# Designing a minibinder for a Sulfurimonas hemerythrin

A lysine sits in the middle of our binding site, offering a charged tip for pairing and a long carbon stem for packing. It belongs to the target, a hemerythrin HHE cation-binding protein from an unclassified Sulfurimonas.

Here is the target: MSNIKEFLTNDHRECDETFAQMEDAVANNNDEVLLKFEKFYDDLNNHFSMEEIVLFQALAQVSDIKNNPAKLMEMEHEQMRELLSKMRNALEQKDKDRFFSASETLMILMQQHNMKEEQILYTLAQQHLEDDAEHLISRMRSVVY

And here is our starting binder, with three helices and 74 residues: DDDIEEIERAREELFAELEDLVDKAFDDNGDFSRDFEEFFEEFDELFERWLRFAFSRVGATSPSERREILRFFR

Co-folded model of the target and the binder:
Amino acid sequence: MSNIKEFLTNDHRECDETFAQMEDAVANNNDEVLLKFEKFYDDLNNHFSMEEIVLFQALAQVSDIKNNPAKLMEMEHEQMRELLSKMRNALEQKDKDRFFSASETLMILMQQHNMKEEQILYTLAQQHLEDDAEHLISRMRSVVY
Amino acid sequence: DDDIEEIERAREELFAELEDLVDKAFDDNGDFSRDFEEFFEEFDELFERWLRFAFSRVGATSPSERREILRFFR
Repeated sequence: MSNIKEFLTNDHRECDETFAQMEDAVANNNDEVLLKFEKFYDDLNNHFSMEEIVLFQALAQVSDIKNNPAKLMEMEHEQMRELLSKMRNALEQKDKDRFFSASETLMILMQQHNMKEEQILYTLAQQHLEDDAEHLISRMRSVVY
Repeated sequence: DDDIEEIERAREELFAELEDLVDKAFDDNGDFSRDFEEFFEEFDELFERWLRFAFSRVGATSPSERREILRFFR
């Protein structure tokens, strides 16, 4: 059975794992730092795109949801994109202190953001979009390609 | 009584309070009954309060120490 909440929550956990691998590579001066960063960067941006292109648009069509939280979540996505840019710049300058300052901020924002999505938005998606879940998940997977 | 036990306790309290906050935001029909902007602000403040408590409790002063605590709060 396809489940929007499980699909996107699992993707959050995958982003958490690539984030941790990236931070460990930076901390240990691993020669794969840039590869690990780009993997995390791509995972997070792909996650944002699935939500922005598919999920938030589908939620906006549900008449029973009085407010659309999508704008608030998109604002948080933009804040995280700015932090990704700062992290990339810090790696280009070989400045681990600036990297970890930005990544700490990103980690806090990601954890708050992901919990709000998992507890509220994905719950609403489960309640209102279950009949379309297989189609919406297929569309979200297609965004990456 | 070590630092791990203090962090675990803070995490448990955070998740218990967040669960209660979320449960109260959905009405008996399962509809979300709060203003999203106000609710998300409350959510973020509660998370930050318990995170600051955990940092203070174990004396986490370095980015590395704070990062390890943050990973535990997932």

That lysine is target K116. Binder D44 forms a salt bridge with it, while binder F40 and F43 lie against it. Other binder phenylalanines gather around target M115 and I120, and arginines near the binder's C-terminus reach target D16, E23, D24 and E104.

Nothing here is measured: the structures are computed, and every effect on binding is a judgment drawn from a prediction model's assessment of the interface. Each variant places mutations on the best binder so far, which we call the incumbent.

1. We begin with F43->I and R74->M. F43 rests on target M115 and K116, while R74 touches target Q111 and forms a salt bridge with D16. Predicted affinity increases, and both mutations carry forward. I43 keeps the same partners, and M74 gives up the salt bridge but adds target M107. Elsewhere, binder L18, F47 and F73 gain packing, though L70 loses a hydrogen bond. Better nonpolar fit may outweigh the polar losses, but we cannot credit either mutation alone.

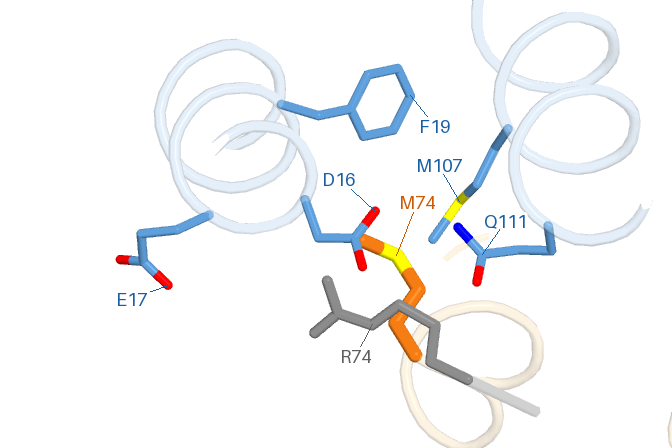
R74->M is shown with the old side chain in gray, the new one in orange, and target D16, E17, F19, M107 and Q111 in blue. Throughout, dashed lines are the polar contacts of just the one model drawn; some don't hold up in repeat predictions, and the text doesn't count them.

2. Next come L18->Q and D44->E. L18 lies against target Q119, and D44 bonds to target Q112 and K116, close to the like charge of E76. Predicted affinity is lower, so the incumbent stays. Both new residues keep those partners, although binder R71 leaves target M107. The contacts offer little explanation.

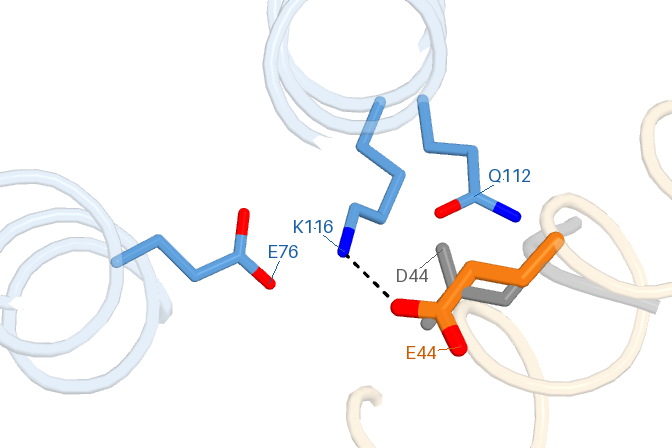
D44->E appears beside target E76, Q112 and K116.

3. Now take D31->N and F47->D. D31 has no steady partner, whereas F47 covers target I108, Q111, Q112 and M115. Predicted affinity is essentially unchanged, and we keep the incumbent. D47 loses target I108 but hydrogen-bonds to Q111 and Q112. Glutamine amides are good donors to a carboxylate, so these bonds may compensate for the missing ring.

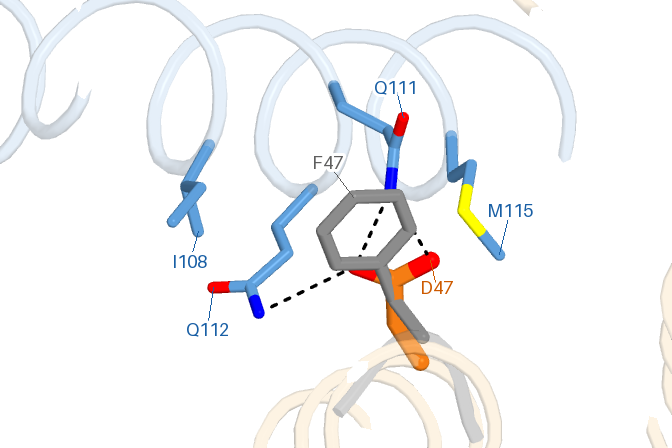
F47->D is drawn with target I108, Q111, Q112 and M115.

4. This variant combines V22->A, F32->G and L51->F. V22 touches target Q119 and I120, F32 also meets I120, and L51 sits on target I108. The calculation strongly disfavors it. F51 still reaches target I108, but A22 only grazes its former partners and G32 leaves I120. Stripping nonpolar cover from that isoleucine is a likely cost.

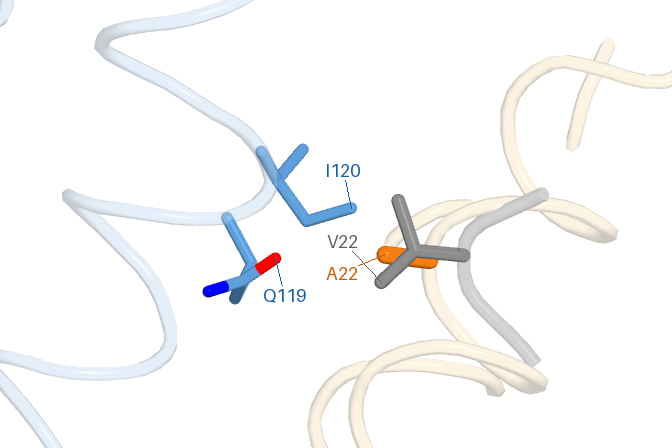
V22->A is seen with target Q119 and I120.

5. Consider F39->A, I43->D and F47->H. F39 contacts target I120, I43 contacts target M115 and K116, and F47 spans the target surface from I108 to M115. Predicted affinity decreases sharply. The binder cannot be placed reliably, so we have no new contacts to read. Losing so much hydrophobic surface from the second helix plausibly undermines its binding face.

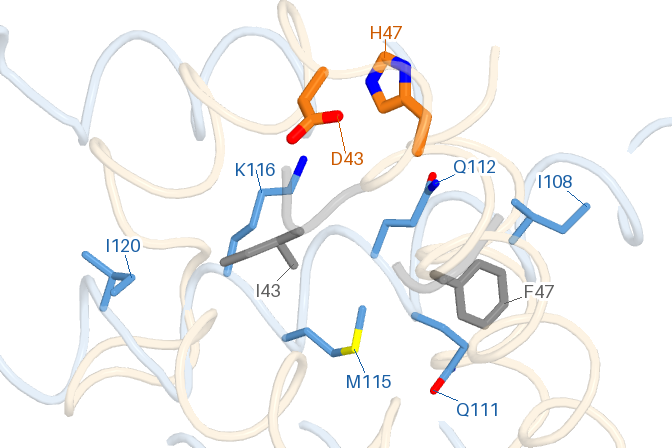
F47->H and I43->D are laid onto the earlier design's pose, near target I108, Q111, Q112, M115, K116 and I120.

6. We turn to F15->Y, E37->V and E68->R. F15 leans on target M115, E37 just brushes target L72, and E68 has no steady contact. The calculation favors this variant, which becomes the incumbent with all three mutations. Y15 keeps target M115, V37 settles against target L72, and R68 remains unengaged. Valine may suit a leucine neighbor better than glutamate does, though the other mutations could contribute, and binder F26, R71 and F73 each shed some packing.

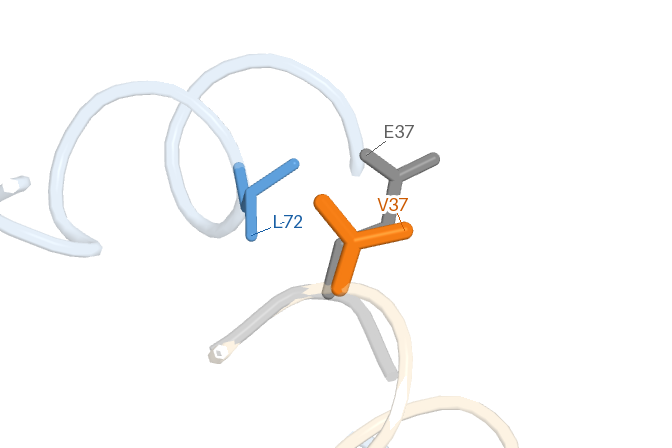
E37->V is shown next to target L72.

7. N29->Y and R34->Y both change loop residues that have no lasting contact with the target. The pair is predicted to destabilize the complex and is set aside. Y29 finds no partner, Y34 skims target N67, and binder F26 gains target L124. These contacts do not account for the result.

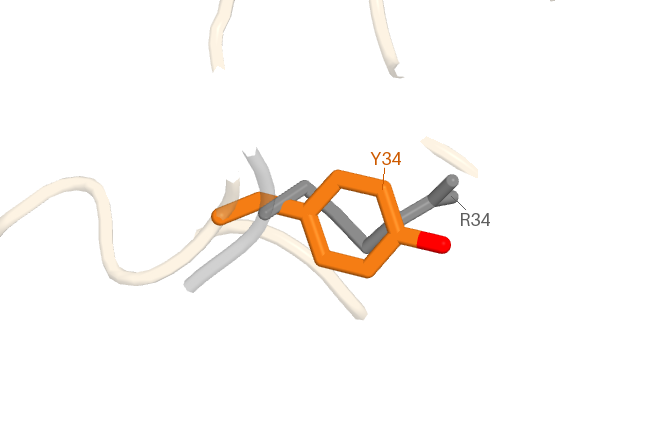
R34->Y is shown with no target residue close enough to draw.

8. Here N29->Y comes with F73->L. N29 is unengaged, and F73 lightly touches target Q111. Predicted affinity decreases. Y29 again makes no steady contact, while L73 actually packs more fully against Q111. The cause is unclear, and we see that added contact need not improve a design.

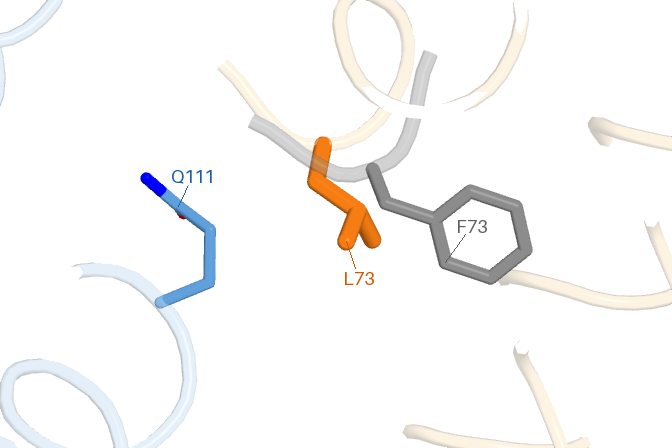
F73->L appears beside target Q111.

9. Now we have L18->H and D44->N. L18 lies on target M115 and Q119, and D44 has its backbone hydrogen bond with target Q112 and its salt bridge to K116. Predicted affinity is much lower. H18 keeps the same neighbors, and N44 retains Q112 but offers the lysine only a hydrogen bond. Losing the charge pair is a plausible cost, although histidine may also replace leucine poorly. Charge cannot be the whole story, since variant 2 keeps it and is still disfavored.

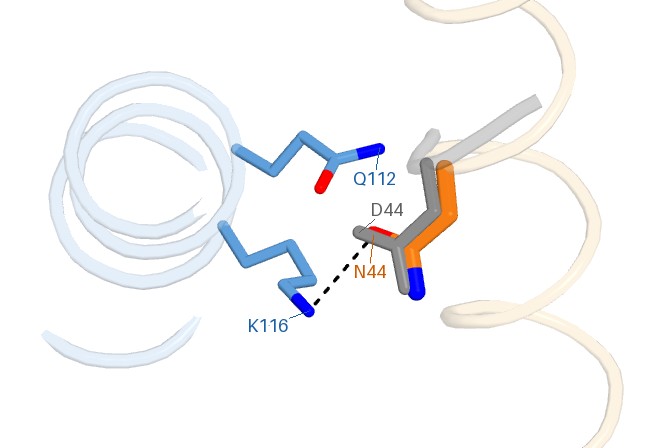
D44->N is drawn with target Q112 and K116.

10. Take F47->I with F55->Y. F47 sits among target I108, Q111, Q112 and M115, and F55 has no steady partner. This variant is disfavored by the calculation. I47 holds only target Q112 and M115, while Y55 hardly reaches target E104 and I108. Isoleucine seems to lack both the ring's reach and the hydrogen bonds that aspartate supplies in its place.

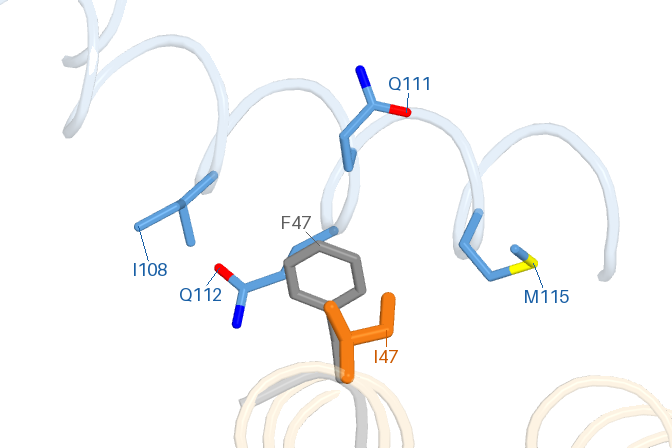
F47->I is seen among target I108, Q111, Q112 and M115.

11. The next pair is F47->V and E48->A. F47 occupies that same patch, and E48 hydrogen-bonds to target Q112. Together they are predicted to destabilize the complex greatly. V47 loses target I108 and Q111, A48 cannot make the hydrogen bond, and binder I43 slips off target M115. Packing and polar losses probably add up here.

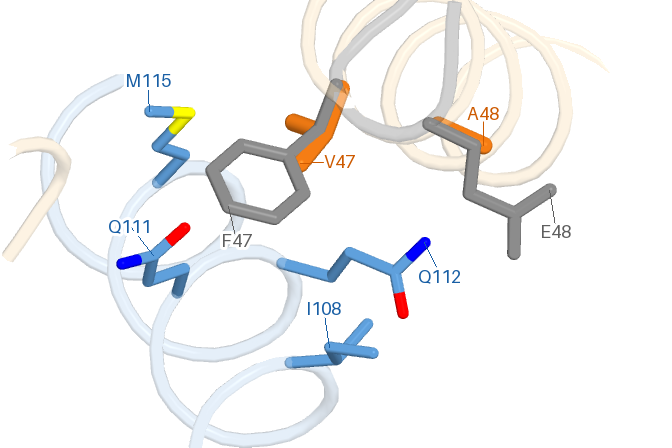
F47->V and E48->A are shown with target I108, Q111, Q112 and M115.

12. Let us try F32->G, L46->I and F73->L. F32 rests against target I120, L46 has no steady contact, and F73 grazes target Q111. We get a large decrease in predicted affinity. Little changes at I46 or L73, but binder G32 and F39 both lose target I120, and binder G30 loses its backbone hydrogen bond to target Q127. That bond also disappears in variant 4, suggesting that F32 both covers the target and braces its own loop.

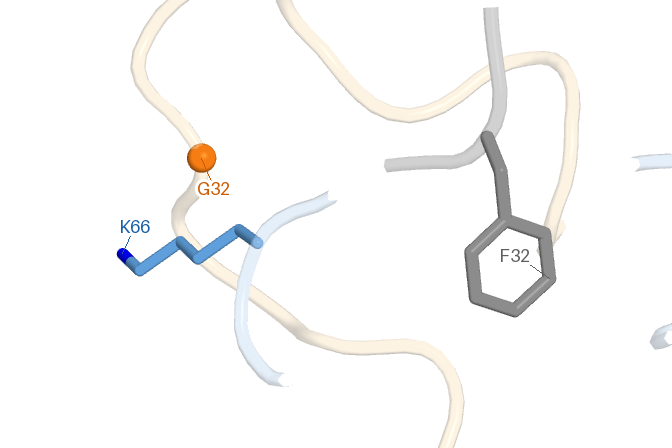
F32->G appears near target K66, with the old binder laid onto the new pose.

13. Now come Y15->I and E48->K. Y15 packs against target M115, and E48 accepts a hydrogen bond from target Q112. Predicted affinity is lower than the incumbent's. I15 has no steady contact, and K48 only brushes Q112. Isoleucine may be too short, and the lysine side chain cannot accept a hydrogen bond, so either could be responsible.

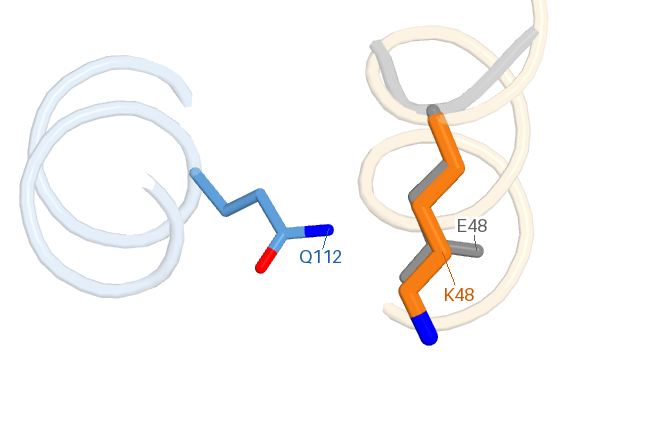
E48->K is drawn beside target Q112.

14. This variant carries F36->L, F40->R and R67->L. F36 touches target N67, P69, I120 and L124; F40 nestles among target P69, L72, M73, K116 and I120; and R67 lies on target F100. It is strongly disfavored by the calculation. Both L36 and R40 lose target I120, among other partners. R40 gains a salt bridge to target E76 but brings positive charge close to K116, while L67 adds target F19, E104 and M107. Those gains apparently cannot repay the lost aromatic packing and the likely repulsion.

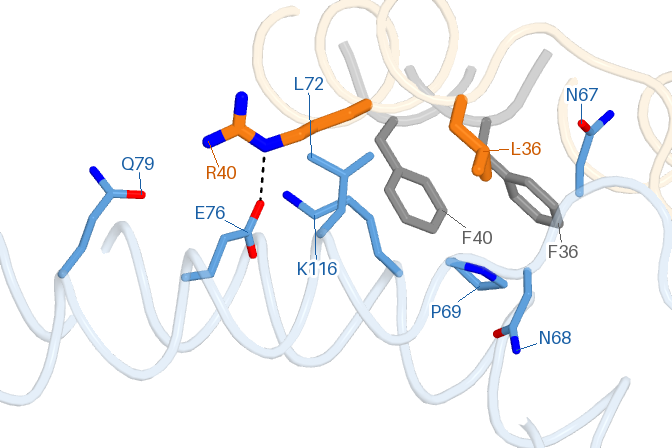
F40->R and F36->L are shown with target residues including N67, P69, L72, E76 and K116.

15. We combine N29->Y, R34->Y and F47->V. The two loop residues lack steady partners, and F47 covers its patch from target I108 to M115. Predicted affinity decreases steeply. The tyrosines make little or no contact, V47 loses target I108, and binder E48 loses its bond to target Q112. Variant 7 has the same loop mutations and a milder outcome, so here we can reasonably assign the extra cost to valine.

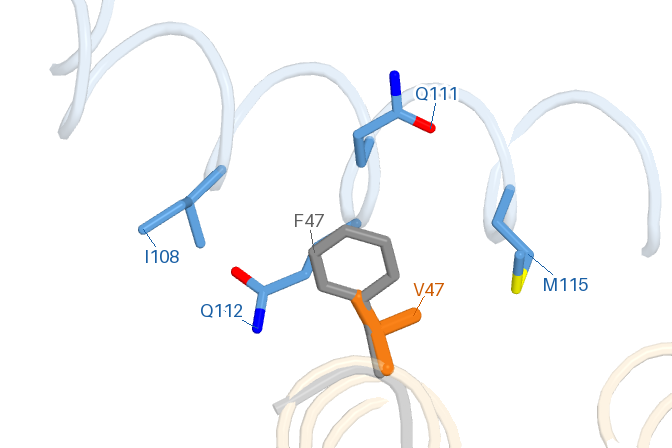
F47->V is seen with target I108, Q111, Q112 and M115.

16. What about V37->F with F47->M? V37 touches target L72, and F47 touches target I108, Q111, Q112 and M115. The calculation disfavors the pair. F37 keeps L72 without finding another partner, and M47 keeps everything except I108. A flexible thioether may be an incomplete substitute for a flat ring, though the bulk of F37 could also matter.

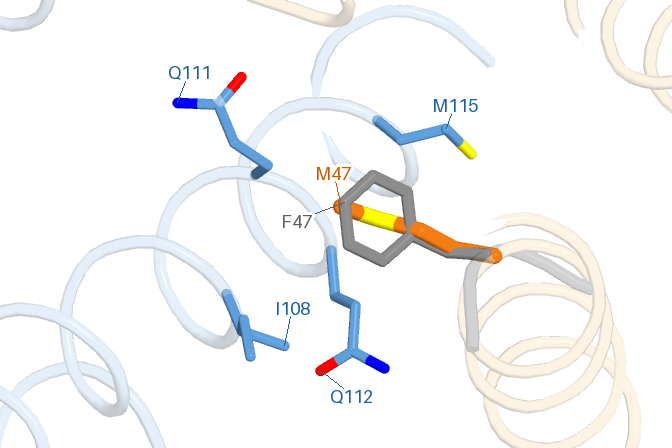
F47->M appears among target I108, Q111, Q112 and M115.

17. Next are G30->R and F47->I. The backbone of G30 hydrogen-bonds to target Q127, and F47 has its usual partners. Predicted affinity is far lower. R30 loses the bond, I47 loses target I108, and binder F32 and F39 come away from target I120. Since I47 accompanies a smaller setback in variant 10, we may infer that the loop relies on glycine's backbone freedom.

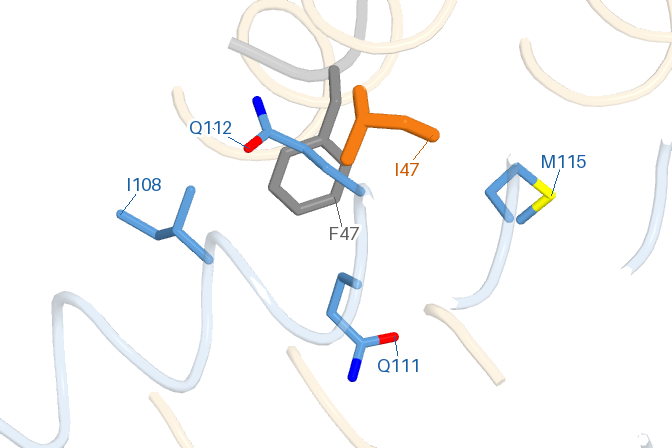
F47->I is drawn with target I108, Q111, Q112 and M115.

18. Here we have N29->Y, F47->V and L51->F. N29 has no steady partner, while F47 and L51 share target I108, with F47 extending to M115. These mutations are predicted to destabilize the complex severely. V47 gives up target I108 and Q111, and although F51 touches both, binder E48 loses its hydrogen bond and R71 its salt bridge to target E23. A ring one helical turn away does not seem to replace F47.

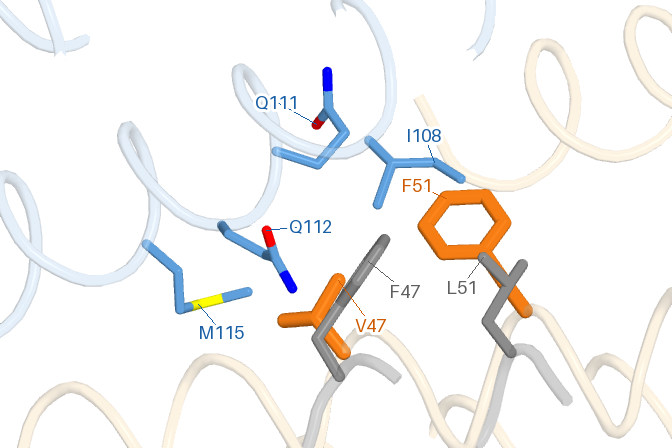
F47->V and L51->F are shown near target I108, Q111, Q112 and M115.

19. Consider V37->E and F39->E. V37 lies against target L72, and F39 against target I120. Predicted affinity decreases, and the incumbent stands. E37 still packs against L72, but E39 scarcely reaches I120. Carboxylates are probably poor company for these nonpolar side chains, which cannot replace the water that a charge sheds at an interface.

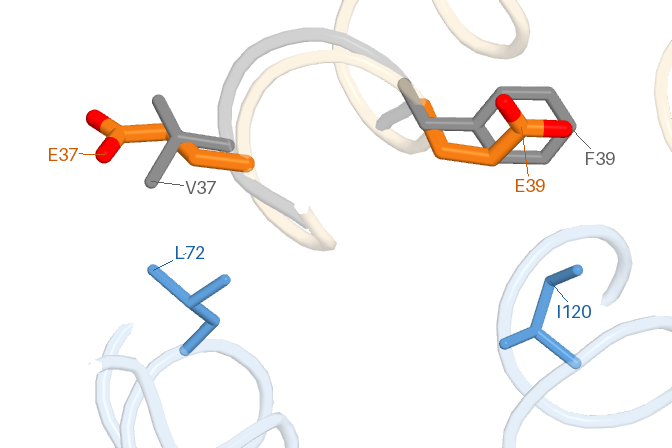
V37->E and F39->E appear with target L72 and I120.

The best design overall is variant 6, which differs from the start by F15->Y, E37->V, F43->I, E68->R and R74->M. Its interface is confidently modelled, and its predicted affinity is much higher than that of the starting binder.

Here is its sequence: DDDIEEIERAREELYAELEDLVDKAFDDNGDFSRDFVEFFEEIDELFERWLRFAFSRVGATSPSERRRILRFFM

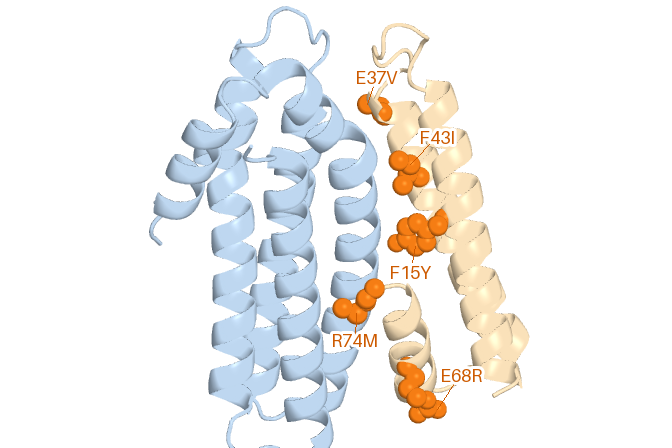
The whole final complex is shown with the target in pale blue, the binder in pale orange, and the side chains that differ from the start as orange spheres.

So what does this target want? Remembering that the mutations come in groups, we can say that the predictions favor broad hydrophobic cover around target I120, P69 and L72. That means phenylalanines at binder positions 26, 32, 36, 39 and 40, flanked by valines at 22 and 37, with G30 holding the loop against target Q127.

Around target M115, they favor an aromatic residue at binder position 15 and nonpolar side chains at 18 and 43. Binder F47 extends this surface to target I108, and among its replacements only a hydrogen-bonding aspartate appears in a variant that holds level. The preferred polar anchors are binder D44 for target K116 and binder E48 for target Q112. Farther along, binder L70 and M74 cover target M107, while binder R66 and R71 pair with target E104, E23 and D24.

The predictions argue against shrinking or charging the aromatic cluster, putting aliphatic side chains at position 47, replacing the loop glycine, or neutralizing the acidic anchors. They favor a continuous nonpolar face, with a short acidic side chain placed to meet that central lysine.